# Side-chain swaps in a minibinder against a DUF3108 domain-containing protein

Target, from a Gemmatimonadales bacterium: MRPIVYSALVLLGFAPPLEAQNECLEHVRYPAVGRWAEYDAVYKNKDRYAVRYAIIGSETREGTDMKWIELRMTAKDPRKNMIYQMLVPGTGPSELGKVEEIIFKPGNSEPVTMNGMMVKMIQGQIEKSSVFKELCKGVTLVGEERVTVPAGSFKALHFQNAKEGSDSWISTDIPFALVKSSGKDYQVGLSSQGDGAESSITEDVRGTGGSE

Starting minibinder, 71 residues: MFPLISLLIPSIALLYVAMSSSDEEITKELEEVAEEQLDIVLDAAGDNEDIIELANELKERLKEIKKKRSQ

Folding the sequences together gives this model.
Amino acid sequence: MRPIVYSALVLLGFAPPLEAQNECLEHVRYPAVGRWAEYDAVYKNKDRYAVRYAIIGSETREGTDMKWIELRMTAKDPRKNMIYQMLVPGTGPSELGKVEEIIFKPGNSEPVTMNGMMVKMIQGQIEKSSVFKELCKGVTLVGEERVTVPAGSFKALHFQNAKEGSDSWISTDIPFALVKSSGKDYQVGLSSQGDGAESSITEDVRGTGGSE
Amino acid sequence: MFPLISLLIPSIALLYVAMSSSDEEITKELEEVAEEQLDIVLDAAGDNEDIIELANELKERLKEIKKKRSQ
Repeated sequence: MRPIVYSALVLLGFAPPLEAQNECLEHVRYPAVGRWAEYDAVYKNKDRYAVRYAIIGSETREGTDMKWIELRMTAKDPRKNMIYQMLVPGTGPSELGKVEEIIFKPGNSEPVTMNGMMVKMIQGQIEKSSVFKELCKGVTLVGEERVTVPAGSFKALHFQNAKEGSDSWISTDIPFALVKSSGKDYQVGLSSQGDGAESSITEDVRGTGGSE
Repeated sequence: MFPLISLLIPSIALLYVAMSSSDEEITKELEEVAEEQLDIVLDAAGDNEDIIELANELKERLKEIKKKRSQ
């Protein structure tokens, strides 16, 4: 396998080493239902967020296993709080464009379940942008190191993205893989992790199926 | 990379909800949050052309929404 991969890289000429990108992608697979990871994130040396990624549930649709992924951001200014939930297929973020449902709760507003047309428009935005399809694009692998963050000390693979000027440390021992990241004007570190995640949206927005 | 995606996905959602809302005060608040998030992304993107392109596209759509609201 490796000799074939290196031959393919030579034939492509100017592509970044696919081995580092593929190694990065293998580590960012979705965790099991109930797993979560929370981060302390600081942007512009001022804006602070608690950021939680979680798998809050699953369902099967037309024979396809789907996961509910939640992103929760909490800030001092409650207008900047948000909870974003997506029902997605597959095992990792490269399939975000196949999202089937989106629930969004901005700030102190009531949550919104997006209608089918809005979901299709968001699918289109994700699908046309390489940011989401080519996650880990342009990274190089620096090596393995021990990283200390508020959640503990972890062995992690250290990746750099020279164009962003960013560093990321990822480990398969962590839900959603990320231990720490820093870049131009930001720092993010794992503050806690666990299981048993439930939806942060407590209002009834998943519709009337259960409540008739 | 992940930290910037954490801002980009909600910014897309904020933009599309603001486009569909008829409540001007709600729309204005969502637009302000989205603009702040996109500015953070652009400040942190360095020379990552894919992130810069997406963030600038979203900012341009935000300008169009604001322009229609003021007419």

The site combines a largely hydrophobic strand surface (target Y43, Y53, L71, M73, Y84, F104 and Y186) with neighboring helices (target M121, I122, Q125, V131 and F132). Binder helix 1 lies across both, while helices 2 and 3 meet a charged rim that includes target R79, K80, K128 and K163.

All structures and interface effects described here are computed, not measured. Each mutant is compared with the parent sequence, the best design up to that point.

## The target's K163 loop and strand surface

The first mutant combines N48M and E57Y. Binder N48 hydrogen-bonds to target E164, and binder E57 forms a salt bridge with target K128. The mutant ranks lower. The methionine rests against target K163 and E164 and the tyrosine against target Q125, so both polar pairings give way to simple packing, probably a poor exchange on a charged rim.

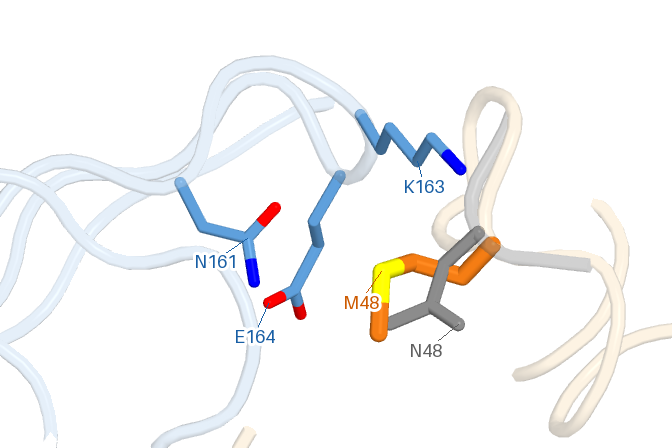
N48M beside target N161, K163 and E164, with the old side chain gray, the new one orange and target residues blue. Here and below, any dashes link polar atoms that lie close in one sampled model; only those that persist from model to model count as bonds in the text.

L7F changes a helix 1 leucine lying against target Y43 and M73, while S20P changes a serine that grazes target M118. This pair comes out far behind in the prediction. The binder shifts, the phenylalanine keeps only M73, and binder P3 loses its backbone hydrogen bond to target Y43. Either the bulkier ring or a helix-distorting proline could be responsible.

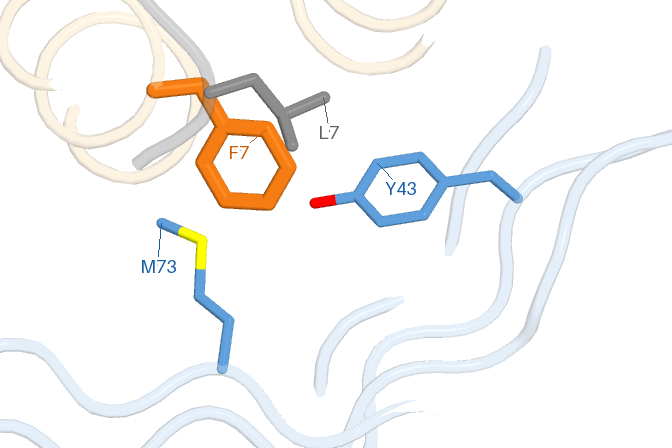
L7F with target Y43 and M73.

N48E revisits the partner of target E164, alongside L58R at a leucine just brushing target Q125. Together they are expected to reduce affinity. The glutamate hydrogen-bonds to target N161 but puts a negative charge near E164, and the arginine gains nothing. Repulsion may help explain why the binder moves and its P3 leaves target Y43.

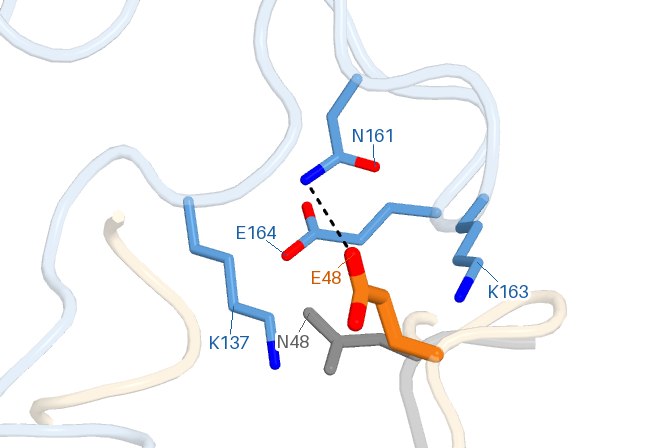
N48E among target K137, N161, K163 and E164.

Next come L15I, at a position with no persistent target contact, and I40L, where helix 2 meets target Y43 and K44. The mutant ranks higher and becomes the parent sequence. The new leucine also reaches target D47, and binder E36 gains a salt bridge with target R79. Leucine may seat helix 2 better, although an indirect contribution from L15I, which still lacks a partner, cannot be excluded.

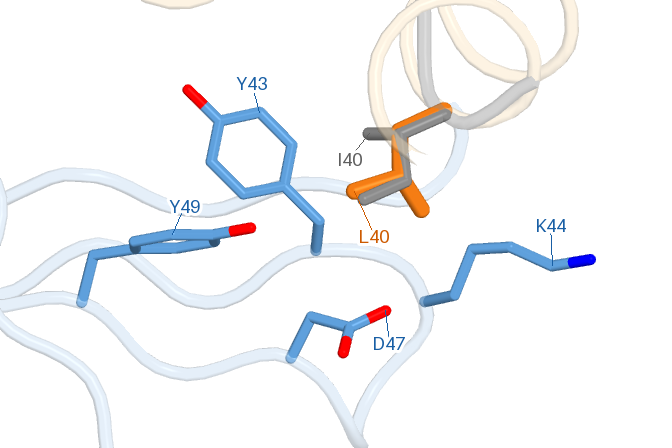
I40L with target Y43, K44, D47 and Y49.

L8I alters a residue that skims target V131 and F132, and E29Q neutralizes one resting on target R79. The ranking is essentially unchanged, so the parent sequence stays. The isoleucine only grazes F132, and glutamine still lies against R79, suggesting that this contact does not need a negative charge.

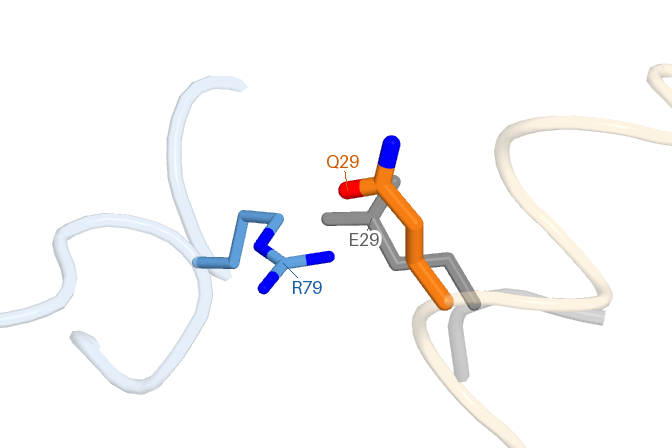
E29Q next to target R79.

## The target's helices and the surface around Y53

Binder D47 touches target K163 and shares a backbone hydrogen bond with it, while binder L54 sits on target S129, V131 and F132. Swapping them as D47G and L54E is expected to reduce affinity sharply. Glycine preserves the backbone bond but loses the packing. Glutamate hydrogen-bonds to S129 and abandons V131 and F132, probably because a carboxylate suits that nonpolar patch poorly.

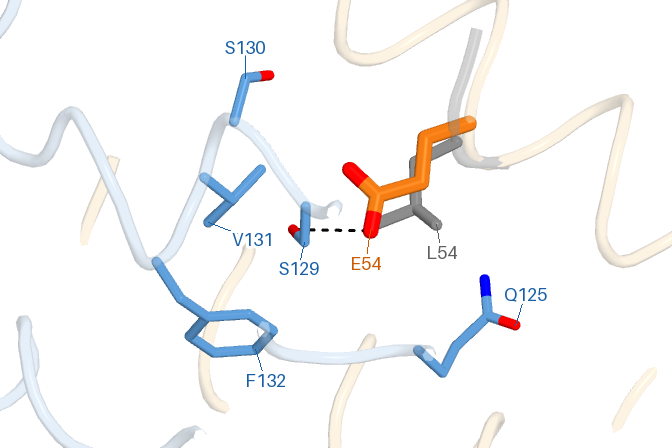
L54E with target Q125, S129, S130, V131 and F132.

A13S and Y16R both fall in helix 1, where the alanine faces target Y84 and F104, and the tyrosine covers target M121 and I122 and hydrogen-bonds to Q125. The mutant ranks much lower. Serine adds a hydrogen bond to Y84, and arginine keeps the packing but loses the bond to Q125. Placing a hydroxyl and a charge against this greasy surface likely costs more than it returns.

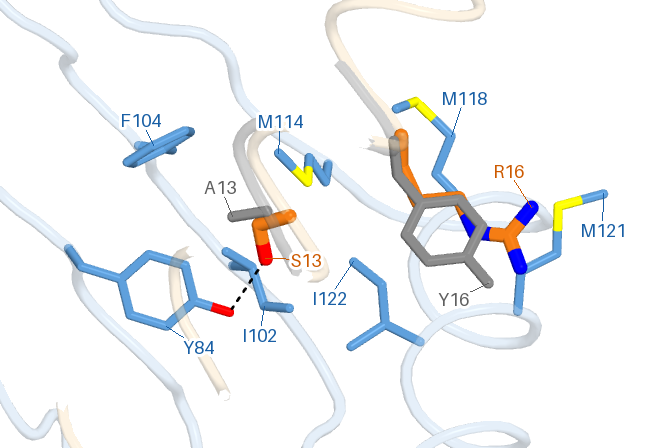
A13S and Y16R with target Y84, F104, M118, M121 and I122.

Y16V changes the same tyrosine, this time with S6T at a serine hydrogen-bonded to target Y53. These swaps come out ahead in the prediction and join L15I and I40L in the parent sequence. Threonine keeps the hydrogen bond and adds packing against target V51, L71 and M73. Valine gives up the Q125 bond but touches target M118 as well as M121 and I122. Both plausibly improve the nonpolar fit, though their shares cannot be separated.

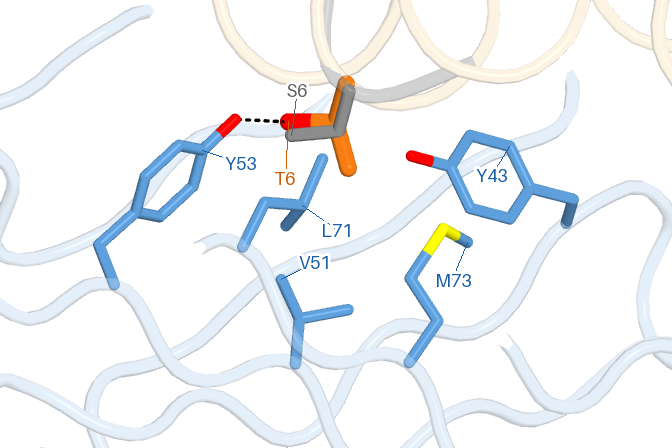
S6T among target Y43, V51, Y53, L71 and M73.

T6N replaces that threonine, and L54E again replaces the leucine on target V131 and F132, which now also touches Q125. A large drop in affinity is predicted. Asparagine merely leans on target Y53, without the hydrogen bond or the V51, L71 and M73 contacts, and glutamate retains only a bond to target S129. Both swaps strip away hydrophobic packing, the likely cause.

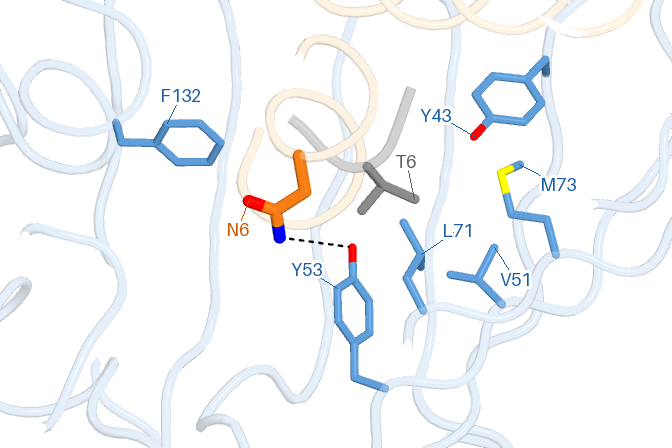
T6N with target Y53 and nearby V51, L71 and M73.

## The R79 rim and the flanks of helix 1

In helix 2, T27V changes a residue with no regular target partner, and E32I changes one salt-bridged to target R79. The mutant ranks about level and is not adopted. Neither new side chain engages the target, and binder E36 also loses its bridge to R79. These ion pairs may be too exposed to solvent to contribute much.

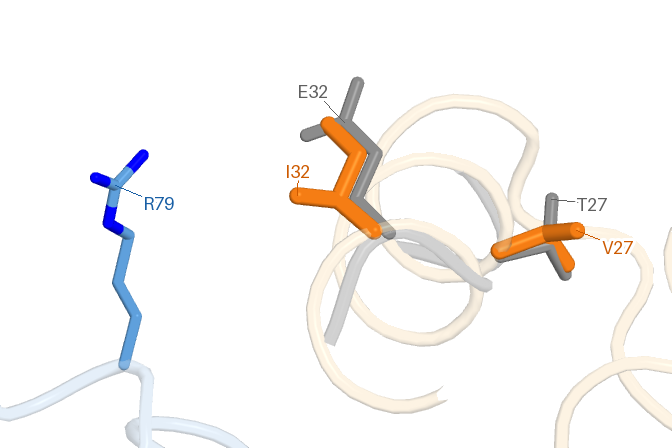
E32I and T27V with target R79.

The following mutant carries L4Y, at a leucine against target E164 and Y186, and A13K, at the alanine against target Y84 and F104. It falls far behind, and the prediction cannot place it reliably on the target. No new contacts can be read, but a long, charged lysine seems ill-suited to an alanine's space between aromatic rings. The tyrosine may also interfere.

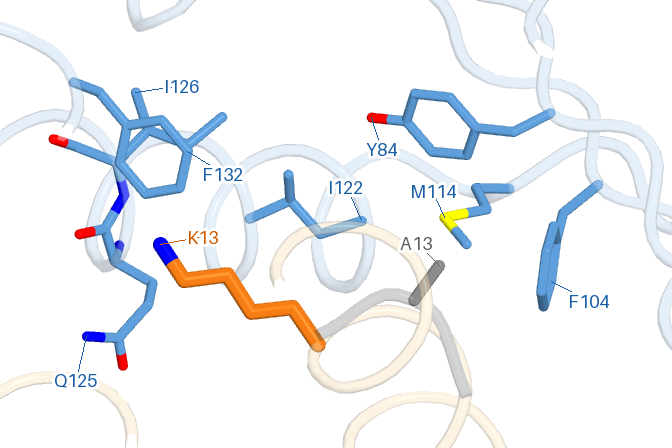
A13K laid onto the parent sequence's pose, with target Y84, F104, I122 and F132.

V33A shortens a side chain resting on target R79 and K80, while L58Y enlarges one touching target Q125. The pair ranks far lower. Alanine only brushes target M82, and although tyrosine hydrogen-bonds to Q125, binder P3 loses its hold on target Y43, S181 and V188. That distant loss suggests the size changes alter how the helices sit together.

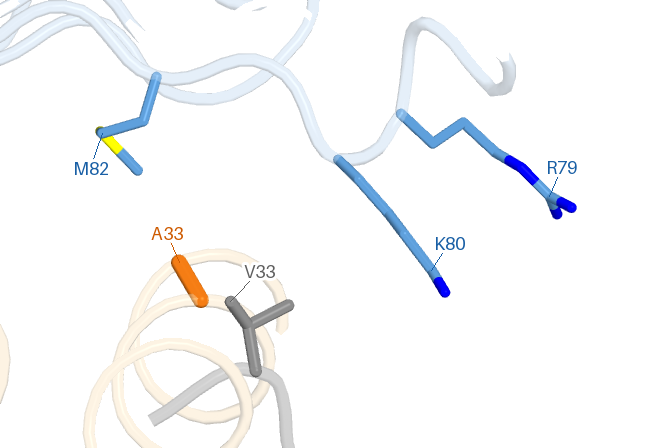
V33A with target R79, K80 and M82.

Binder L7 lies on target Y43, and binder D50 hydrogen-bonds to target S130 and pairs with K137, despite sitting near the like-charged E134. L7I with D50Y comes out far behind, with no dependable predicted placement. Tyrosine cannot supply the salt bridge, and isoleucine's branching may fit poorly beside Y43, but both explanations are conjecture.

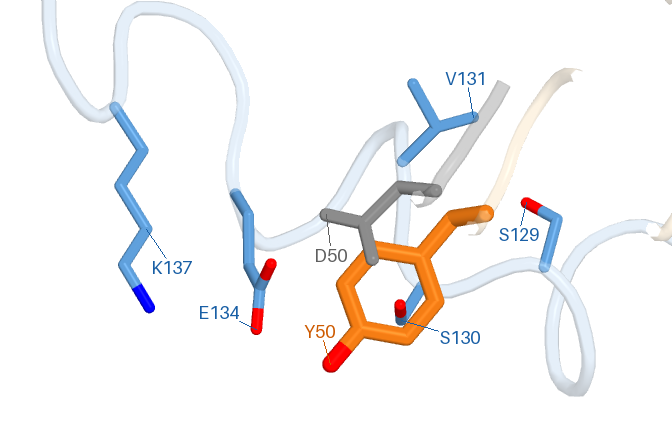
D50Y with target S129, S130, V131, E134 and K137.

E29R reverses the charge beside target R79, and L58G removes the side chain touching target Q125. Affinity is expected to fall steeply. The arginine hydrogen-bonds to target S109 instead, glycine makes no lasting contact, and the binder slides, breaking the backbone bond from its P3 to target Y43. Repulsion from R79 and a glycine-weakened helix 3 are both plausible causes.

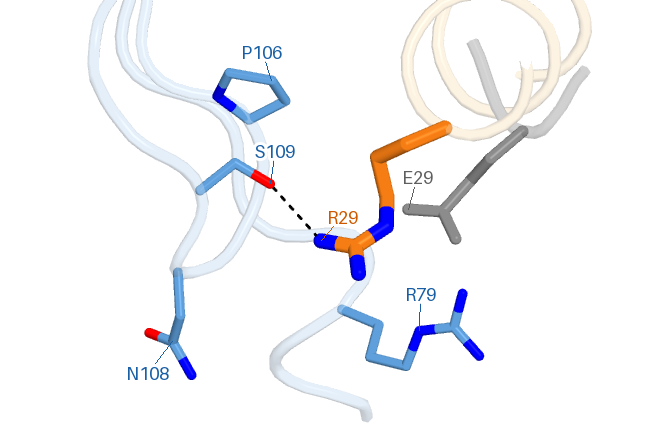
E29R with target R79, P106, N108 and S109.

## Along helix 1 and around the rim

Binder M1 touches target L135 and makes a backbone hydrogen bond to E164, while binder V17 rests on target F104. M1S with V17L leaves the ranking much as it was, and neither is kept. Serine hardly reaches its neighbors, whereas leucine extends to target P106 and V112. The loss and gain may cancel, or both may be minor.

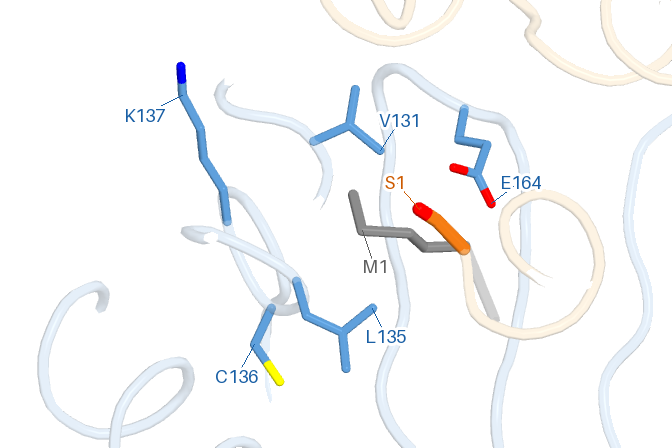
M1S with target V131, L135, C136, K137 and E164.

T6Y replaces the threonine nestled among target V51, Y53, L71 and M73, and E29D shortens the glutamate on target R79. The mutant ranks well below the parent sequence. Tyrosine touches only Y53, without a hydrogen bond, and aspartate loses R79. Binder P3 also loses its bond to target Y43, consistent with an oversized ring displacing the start of helix 1.

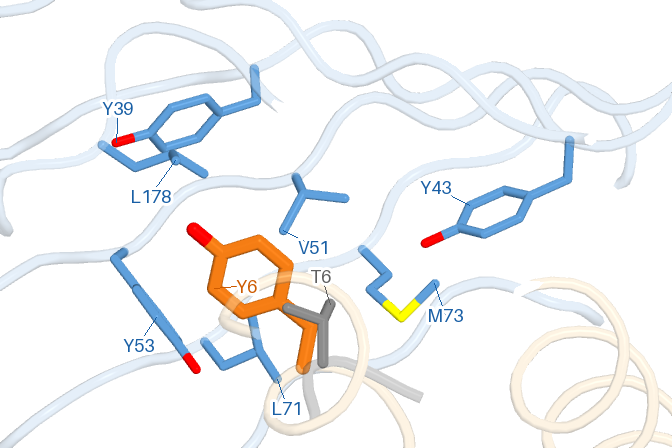
T6Y with target Y43, V51, Y53, L71 and M73.

E32K reverses the charge of a salt-bridge partner of target R79, and I51F enlarges a residue lying on target V131. No appreciable change in affinity is predicted, and the parent sequence stands. Lysine makes no stable contact, again suggesting that this bridge is dispensable. Phenylalanine keeps V131 and reaches target E164, but binder L4 loses that same contact.

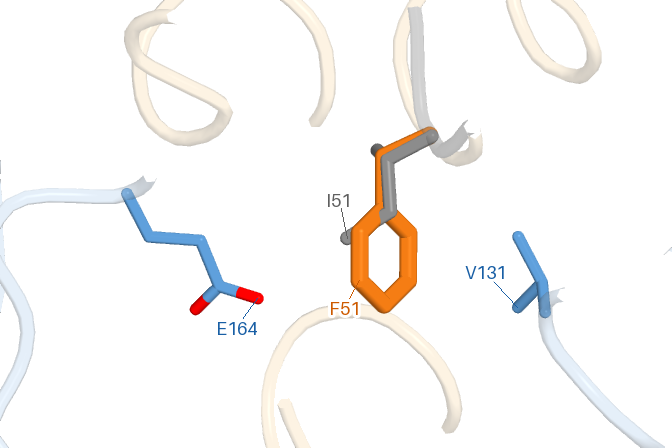
I51F with target V131 and E164.

D47I and E49D alter binder residues that meet target K163, the former through packing and a backbone hydrogen bond, the latter through a salt bridge. The mutant comes out about even and is set aside. Isoleucine retains both interactions, which evidently need no acidic side chain. The shorter aspartate loses the salt bridge at little apparent cost.

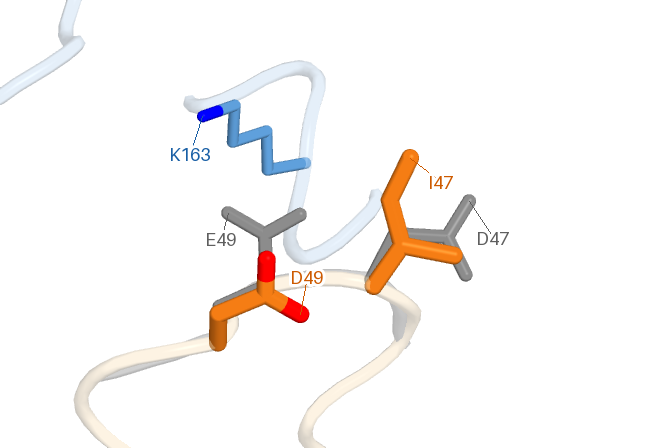
D47I and E49D beside target K163.

## The interface as a whole

The best design carries S6T, L15I, Y16V and I40L. It ranks far higher than the starting design, and its interface is predicted with confidence.

Its sequence is: MFPLITLLIPSIALIVVAMSSSDEEITKELEEVAEEQLDLVLDAAGDNEDIIELANELKERLKEIKKKRSQ

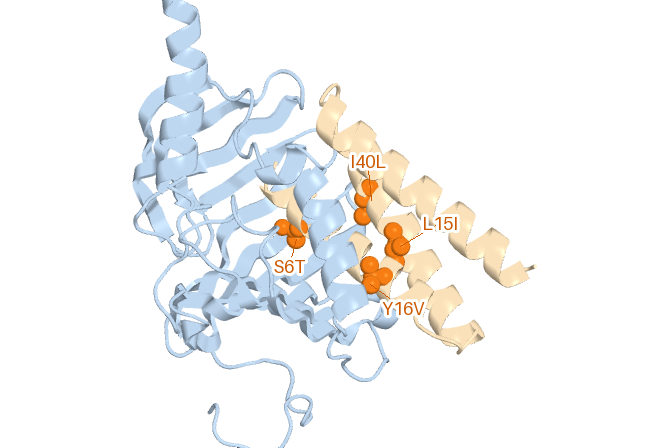
The final complex, with the target pale blue, the binder pale orange and side chains that differ from the start as orange spheres.

Because every swap was tested with a partner, preferences at single positions are inferences. The predictions favor a closely fitted, mostly nonpolar helix 1. Binder P3 sits against target Y43, S181, Y186 and V188, and its backbone bond to Y43 disappears in many lower-ranking mutants. Position 6 suits threonine, which both hydrogen-bonds to target Y53 and packs beside it. Leucine is favored at 7, alanine at 13 against target Y84 and F104, and a compact hydrophobic residue at 16 against target M118, M121 and I122.

In the other helices, the predictions favor leucine at 40 beside target Y43 and K44, at 54 on target V131 and F132, and at 58 near target Q125, along with valine at 33. On the rim, they support keeping binder N48, D50 and E57, with glutamate or glutamine at 29, while the salt bridges from binder E32 and E49 appear optional. They argue against charges at 13, 16 or 54, bulky rings at 6 or 7, proline or glycine within the helices, and trading hydrophobic packing for a new hydrogen bond.